The starting design is a 124-residue nanobody aimed at a DUF4258 domain-containing protein from a Campylobacterota bacterium, and it sits with all three CDR loops against the target. The structures are computed, and every verdict on binding is a prediction from a modelled interface rather than a measurement.

Target (possibly one domain of the protein): MIKFTRHSLERMNNRGISKEMIMLTIQYGENIKDKIILNCKIIKNILTKVNVEMKSKLLKLLDKGGITVVMADDASIITVYNCNR

Starting nanobody: QVQLVESGGGLVQPGGSLRLSCAASGFTISIRYMGWFRQDPGKEREFVAALNGILGITAYADSVKGRFTISRDNAKNTLYLQMNNPKPEDTAVYYCARLRSPIYKATAGDADYWGQGTQVTVSS

Structure prediction before any mutation:
Amino acid sequence: MIKFTRHSLERMNNRGISKEMIMLTIQYGENIKDKIILNCKIIKNILTKVNVEMKSKLLKLLDKGGITVVMADDASIITVYNCNR
Amino acid sequence: QVQLVESGGGLVQPGGSLRLSCAASGFTISIRYMGWFRQDPGKEREFVAALNGILGITAYADSVKGRFTISRDNAKNTLYLQMNNPKPEDTAVYYCARLRSPIYKATAGDADYWGQGTQVTVSS
């Protein structure tokens, strides 16, 4: 079960990052160490391979510059931030 | 130090069953993408099944859908492959892997760590 820290909830609220965006990041992102990265490069690569509904959702993520999720070993979300371009 | 150790391979009759185990150490499988691959001598490793450890969603190769089940025990940090109704063409060395890429596009090139493999032989 995914758990959110107080820090991650504050970052999500301040940046307009929804739980749906987190779930999309975990579903489609690359997992490196404790991070799951759905950056602009990855989003652009999959936009041509998904249906219209999913494309719309991914375009909203692209507008935010992509998302990185940092997870602890117990599957809690430690923090969320926009990716570097 | 990351290690993946497969066990449970052996000889099985067609229509029988076999369960493979992959004990992981040095990382927690519940926050990783994990997979099973298999290989015949002289051939490339072939995708069998993958698990998104975070979301609990799974993906399977068409050749094994409905017969094989990937699962895990997070308390034991162990990944499983239940092989029901195996066929002679399922004979291969089976490898456990940790994956960088999401499970919908898992390939052998996406693995950053591999186990040593365990032989499964389905008698003809």

Numbering is sequential along each chain, not by an antibody scheme. In CDR1, I31 and R32 reach the target's D73, A75 and K33, while Y33 hydrogen bonds to the backbone of target I26 and G29. In CDR2, N52 also bonds to the I26 backbone, and I54 and L55 cover a largely hydrophobic patch around it. CDR3 lies along target Y28 to N31. This design is the first reference, and any variant that beats the reference replaces it. Mutations are always in the nanobody.

Trial 1 combines R32D, I54L and R100Y. R32 touches target K33 and bonds to its backbone, I54 nestles among target I2, I26, I36 and M71, and R100 makes a backbone-to-backbone hydrogen bond with target N31. In the model, the trio seems to diminish affinity sharply. No reliable binding mode emerges, so the loss cannot be traced to one mutation.

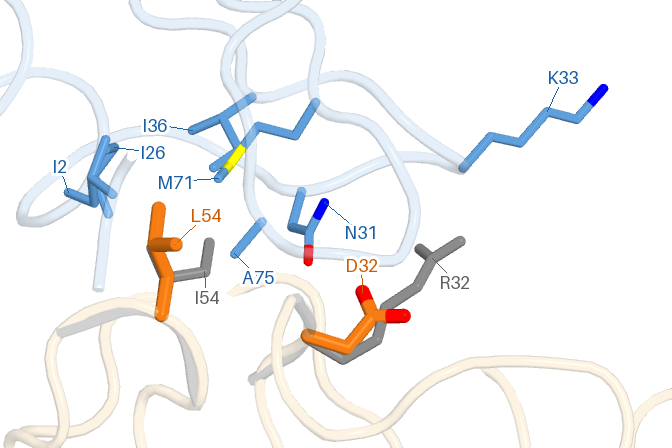
I54L and R32D, laid onto the reference pose near target I26, K33 and M71, with old side chains gray, new ones orange and target residues blue. Throughout, dashed lines are the polar contacts of just the one model drawn; the text counts only contacts that most of the models share.

Trial 2 tries P102L and Y104L, replacing two CDR3 rings that rest against target Y28. With both in place, the target is predicted to be engaged worse than by the reference. The leucines only graze target Q27 and K49. Nanobody I103 picks up target I46, but that apparently does not make up for leaving Y28.

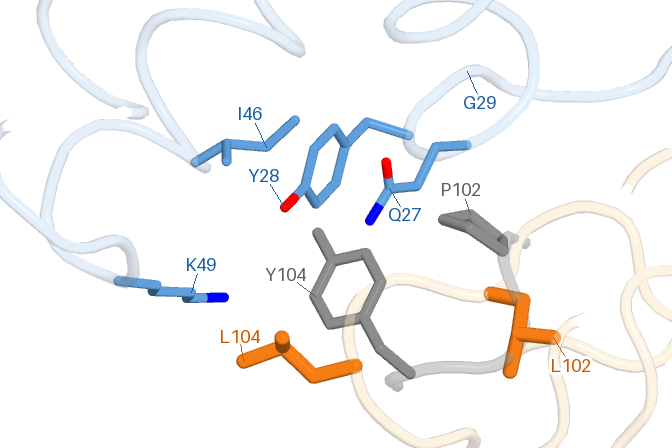
P102L and Y104L with target Q27, Y28, I46 and K49.

Trial 3 pairs R100E, at the backbone link to target N31, with P102R, at the contact with target Y28. Should these be adopted, the target is expected to be held far more weakly. The complex cannot be modelled with confidence. Swapping a rigid proline for a long, charged side chain is a possible cause, though it is not isolated.

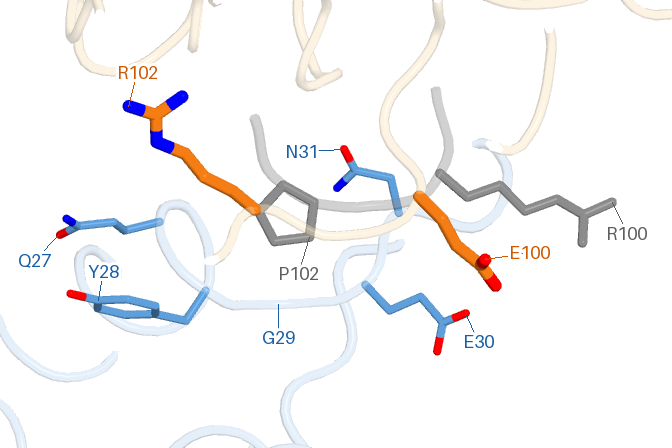
R100E and P102R beside target Q27 through N31.

Trial 4 is I31V, shortening a CDR1 side chain that leans on target D73 and A75. After this mutation the predicted affinity is higher, and the variant becomes the reference. Valine keeps both contacts, R32 gains a hydrogen bond to target N31, and I54 loses target I36. The smaller residue may let CDR1 settle a little differently.

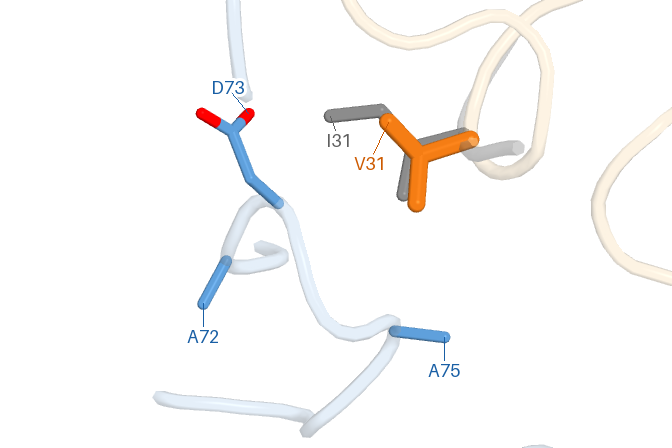
I31V with target A72, D73 and A75.

Trial 5 makes R100E and D110S in CDR3. R100 has its backbone bond to target N31, while D110 has no steady contact. Set against the reference, this variant's computed binding is judged better, so both mutations carry forward. E100 keeps the backbone bond, S110 stays out of contact, and nanobody S101 gains a hydrogen bond to target E30. The benefit may be an indirect adjustment of the loop, and neither mutation can take sole credit.

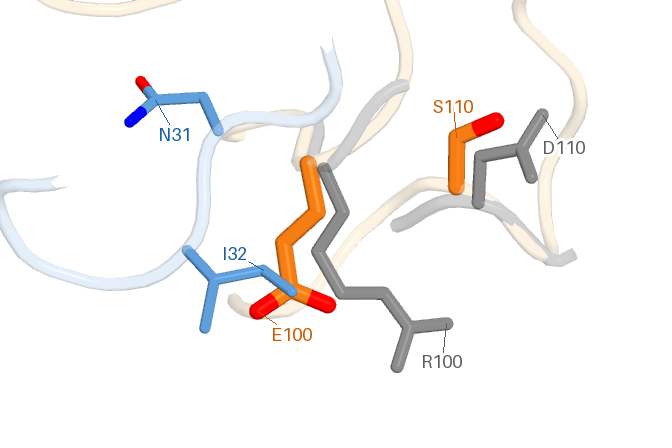
R100E and D110S with target N31 and I32.

Trial 6 is L99M, at a CDR3 residue that only brushes target N31. It seems to leave predicted affinity intact, and the reference stays. Methionine finds no lasting contact, which fits a peripheral position.

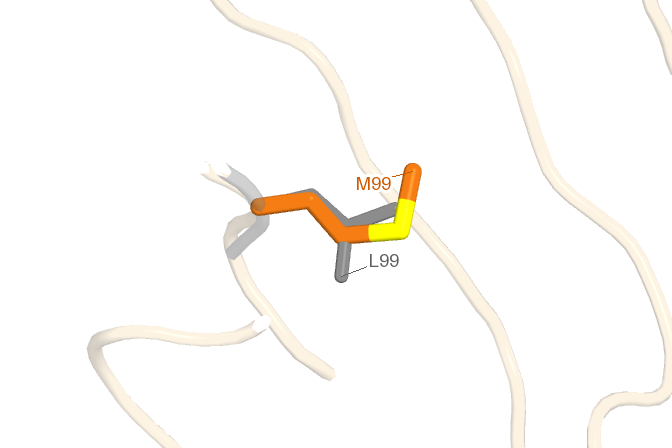
L99M, with no target residue close enough to be drawn.

Trial 7 combines P102G and Y104F. In the current reference, P102 lies against target Y28, G29 and E30, and Y104 against target Y28 and I46. With these mutations in place, modelled engagement is far worse. Phenylalanine keeps the tyrosine's contacts, but glycine hardly reaches the target. Both the S101 hydrogen bond and a salt bridge from nanobody K105 to target E30 disappear, suggesting that the loop has lost its shape.

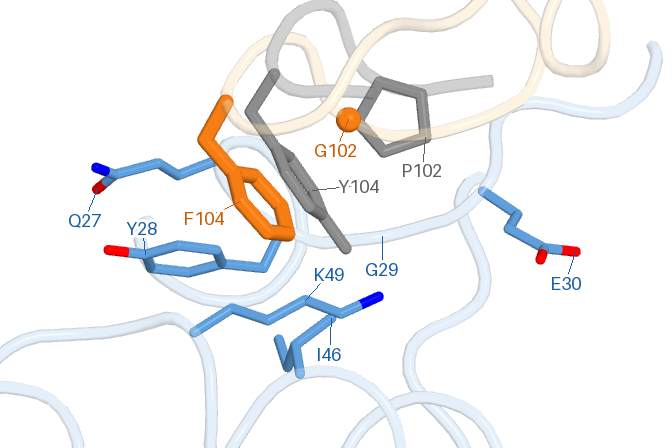
P102G and Y104F with target Y28, G29, E30 and I46.

Trial 8 brings L55F, S101D and Y104W. L55 touches target I26 and Q27, S101 bonds to target E30, and Y104 covers target Y28 and I46. Should all three be adopted, the predicted hold will be much weaker. There is no trustworthy pose to inspect. An aspartate beside E30 could be repelled, and the larger rings might not fit.

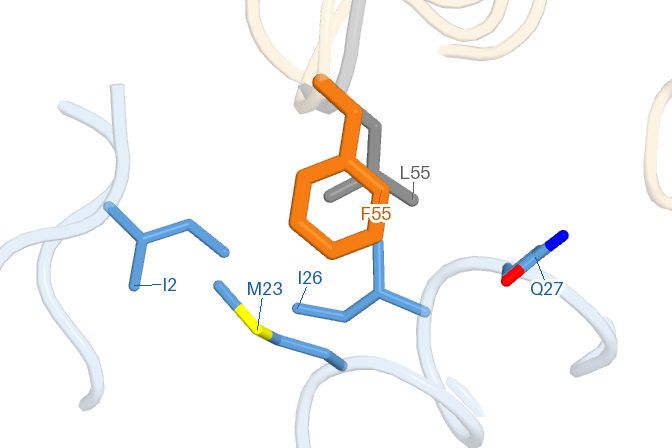
L55F with target I2, M23, I26 and Q27.

Trial 9 is P102V alone, changing the residue against target Y28, G29 and E30. After it, the computed affinity is far lower. Valine still meets Y28 and G29, but positions 101, 102 and 105 all lose their links to E30. Since valine is similar in size, proline probably matters for how it constrains the backbone and positions its neighbours.

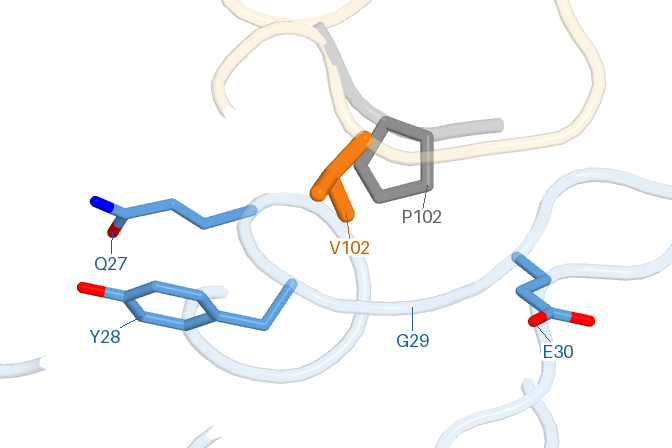
P102V with target Q27, Y28, G29 and E30.

Trial 10 makes V31R, R32H and E100N. V31 touches target D73 and A75, R32 bonds to target N31 and the K33 backbone, and E100 has the backbone link to N31. The variant's predicted binding is judged better, and it becomes the reference. R31 hydrogen bonds to target N31 and the backbone of K33, M71 and A72, while lying along M71, D73 and A75. H32 only skims N31, and N100 keeps its link. Arginine's reach and multiple donors plausibly suit this cluster of backbone oxygens, though it is not tested alone.

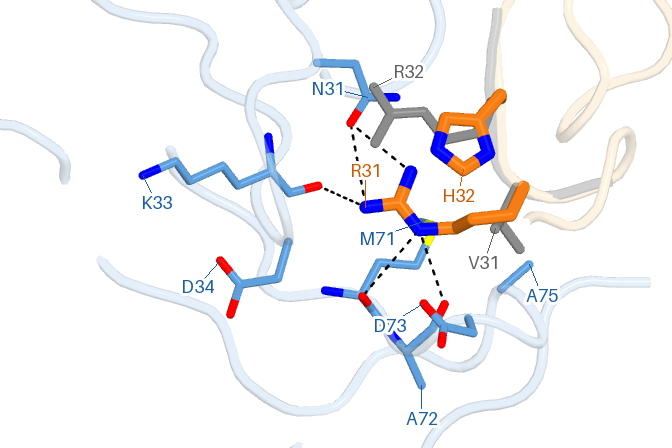
V31R and R32H with target N31, K33, M71, A72, D73 and A75.

Trial 11 pairs Y33W with N52R. Both old residues bond to the backbone of target I26, and Y33 also bonds to target G29 and touches N31. The pair seems to cut predicted affinity severely. The model finds no convincing placement, perhaps because bulkier side chains cannot reproduce those close hydrogen bonds.

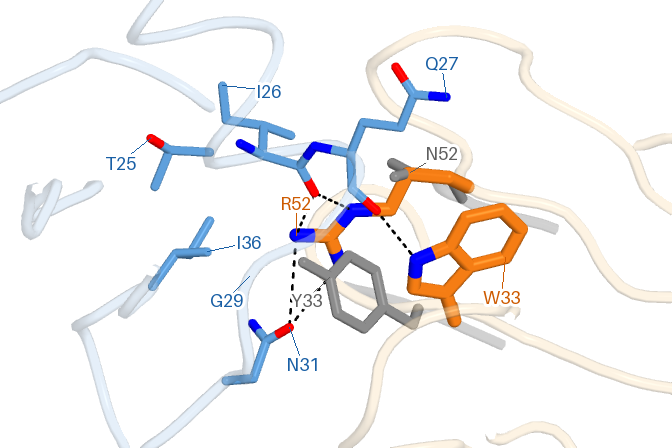
Y33W and N52R with target I26, G29 and N31.

Trial 12 tries R31M, I57N and Y104K. R31 holds its hydrogen bond network, I57 in CDR2 touches target Q27, and Y104 covers target Y28 and I46. With these in place, the target is predicted to be engaged far worse. Methionine fills the arginine's site without its hydrogen bonds, N57 loses contact, and K104 only grazes Q27. The links to target E30 go too, and nanobody K105 ends up near the like-charged target K49. Any of these could contribute.

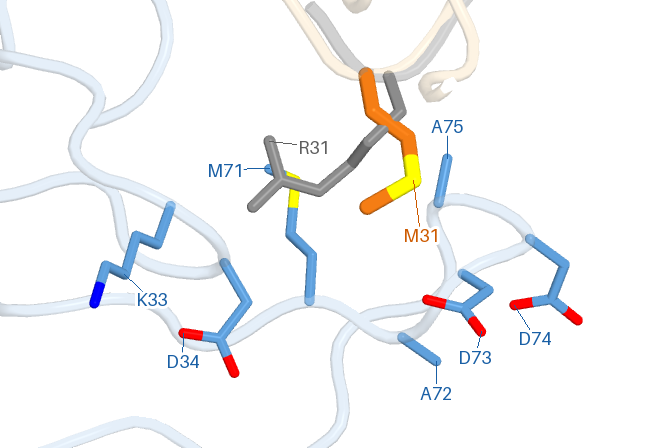
R31M with target K33, M71, A72, D73 and A75.

Trial 13 is S30A, at a CDR1 residue in glancing contact with target A75. Should it be adopted, the target is expected to be held about equally tightly, so the reference stands. Alanine makes the same faint contact, suggesting that the hydroxyl adds little.

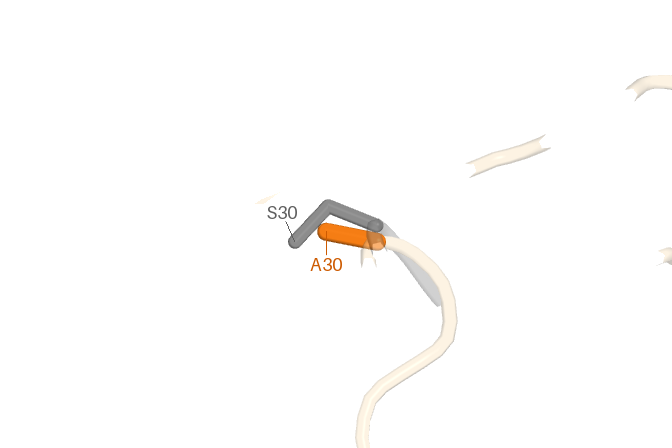
S30A, with no target residue near enough to appear.

Trial 14 combines R31Y and Y33G. R31 bonds to target N31, K33, M71 and A72, and Y33 to target I26 and G29. After these mutations, the predicted affinity is much lower. No dependable complex results, plausibly because CDR1 gives up both of its main hydrogen bonding side chains together.

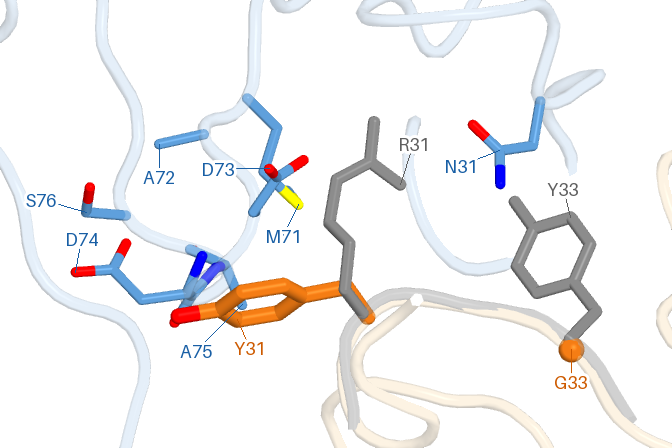
R31Y and Y33G laid onto the reference pose, with target N31, M71, A72, D73 and A75.

Trial 15 is N100R, restoring the original residue at the backbone link to target N31. Its computed binding is judged equivalent, and N100 stays. Arginine makes the same bond, as glutamate does, so the main chain appears to do the work here.

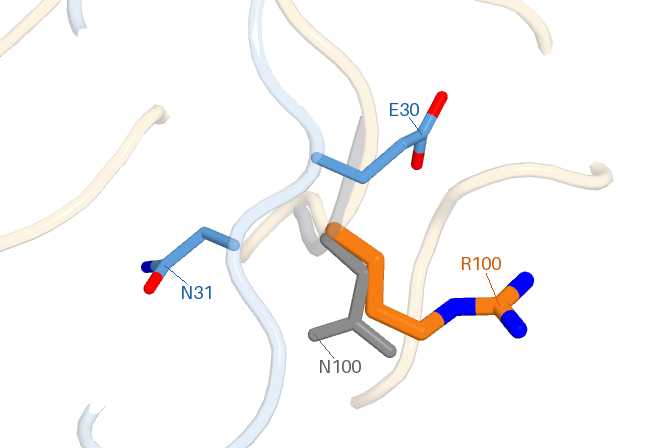
N100R with target E30 and N31.

Trial 16 is P102G alone, removing the ring that meets target Y28, G29 and E30. It seems to diminish modelled affinity. Glycine gains a backbone hydrogen bond with G29, but the ring's contacts go, as do the bonds from S101 to target E30 and from R31 to target K33. One new bond apparently cannot repay the lost rigidity and surface contact.

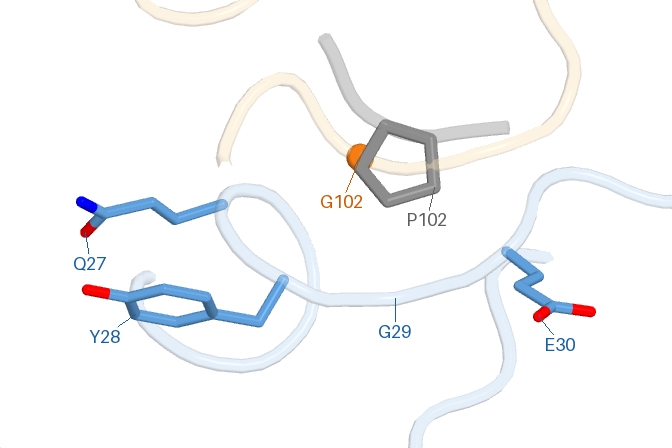
P102G with target Q27, Y28, G29 and E30.

Trial 17 makes L55F, S101N and P102H. L55 sits against target M23, I26 and Q27, S101 bonds to target E30, and P102 lies along target Y28 to E30. With the three in place, predicted engagement is far worse. The pose is too uncertain to explain why, although losing the proline fits the earlier pattern.

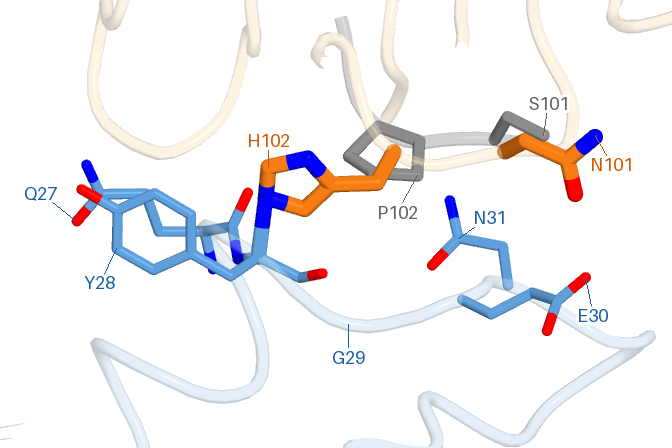
S101N and P102H beside target Q27 through N31.

Trial 18 tries N100S, S101H and P102S, across the stretch that holds target Y28 to N31. Should they be adopted, the modelled hold will be weaker. S100 keeps the backbone link, H101 touches E30 without a hydrogen bond, and S102 meets Y28 while bonding to the backbone of target Q27, Y28 and G29. The K105 salt bridge is lost. Again, extra hydrogen bonds do not appear to offset a looser grip on E30.

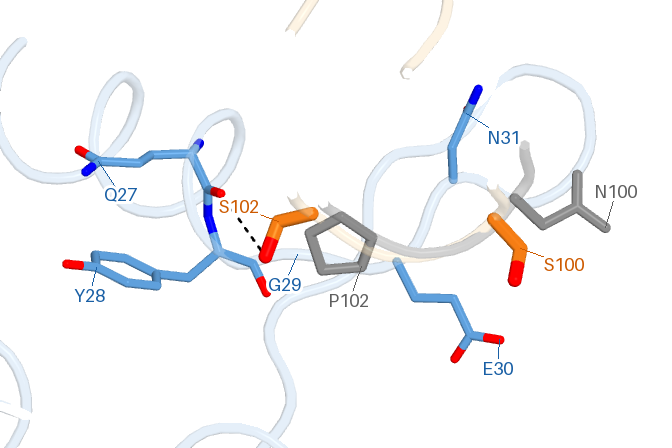
N100S and P102S beside target Q27 through N31.

Trial 19 combines R31V, N52D and Y104K. R31 has its network around target M71 and A72, N52 bonds to the target I26 backbone, and Y104 covers target Y28 and I46. After these mutations, the computed affinity is far lower. No credible pose remains. Valine works at position 31 in earlier references, which casts suspicion on the other two: aspartate cannot donate a hydrogen bond as asparagine does, and lysine has no ring for Y28.

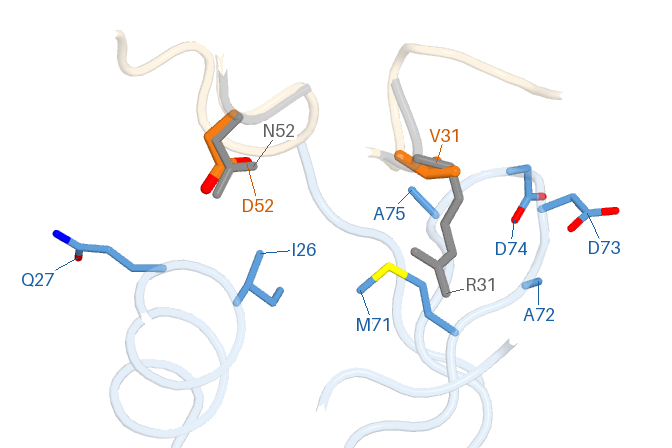
R31V and N52D laid onto the reference pose, with target I26, Q27, M71, D73 and A75.

The best design overall is the one from trial 10, carrying I31R, R32H, R100N and D110S relative to the start. Its predicted binding is far better than the starting design's, and its interface is modelled with confidence.

Final nanobody: QVQLVESGGGLVQPGGSLRLSCAASGFTISRHYMGWFRQDPGKEREFVAALNGILGITAYADSVKGRFTISRDNAKNTLYLQMNNPKPEDTAVYYCARLNSPIYKATAGSADYWGQGTQVTVSS

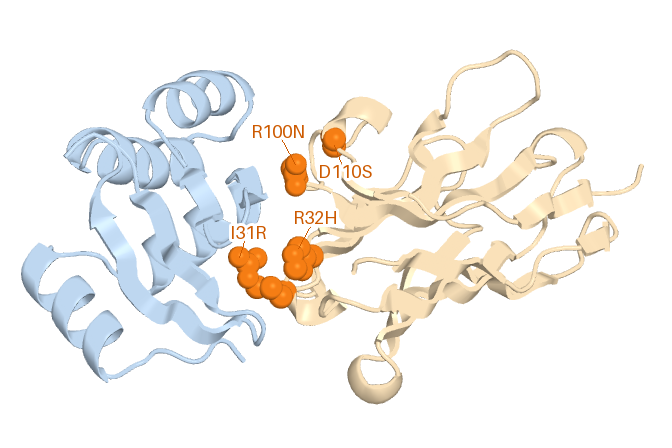
The whole final complex, with the target pale blue, the nanobody pale orange and side chains that differ from the start as orange spheres.

For this target, the predictions favor a CDR3 with proline at 102 and an aromatic ring at 104 against target Y28, while S101 and K105 hold target E30. They favor arginine at 31 to reach the target backbone at K33, M71 and A72, and the donors Y33 and N52 at target I26. The aliphatic I54, L55 and I57 cover the surface around target I26 and Q27, although these, like Y33 and N52, are only changed in combinations. Positions 30, 99 and 100 accept the single swaps tried. The clearest thing to avoid is replacing P102, since every variant that does so is predicted to bind worse. Disturbing the links to target E30, putting a nonaromatic residue at 104 or adding bulk at 33, 52 or 55 also looks unfavorable.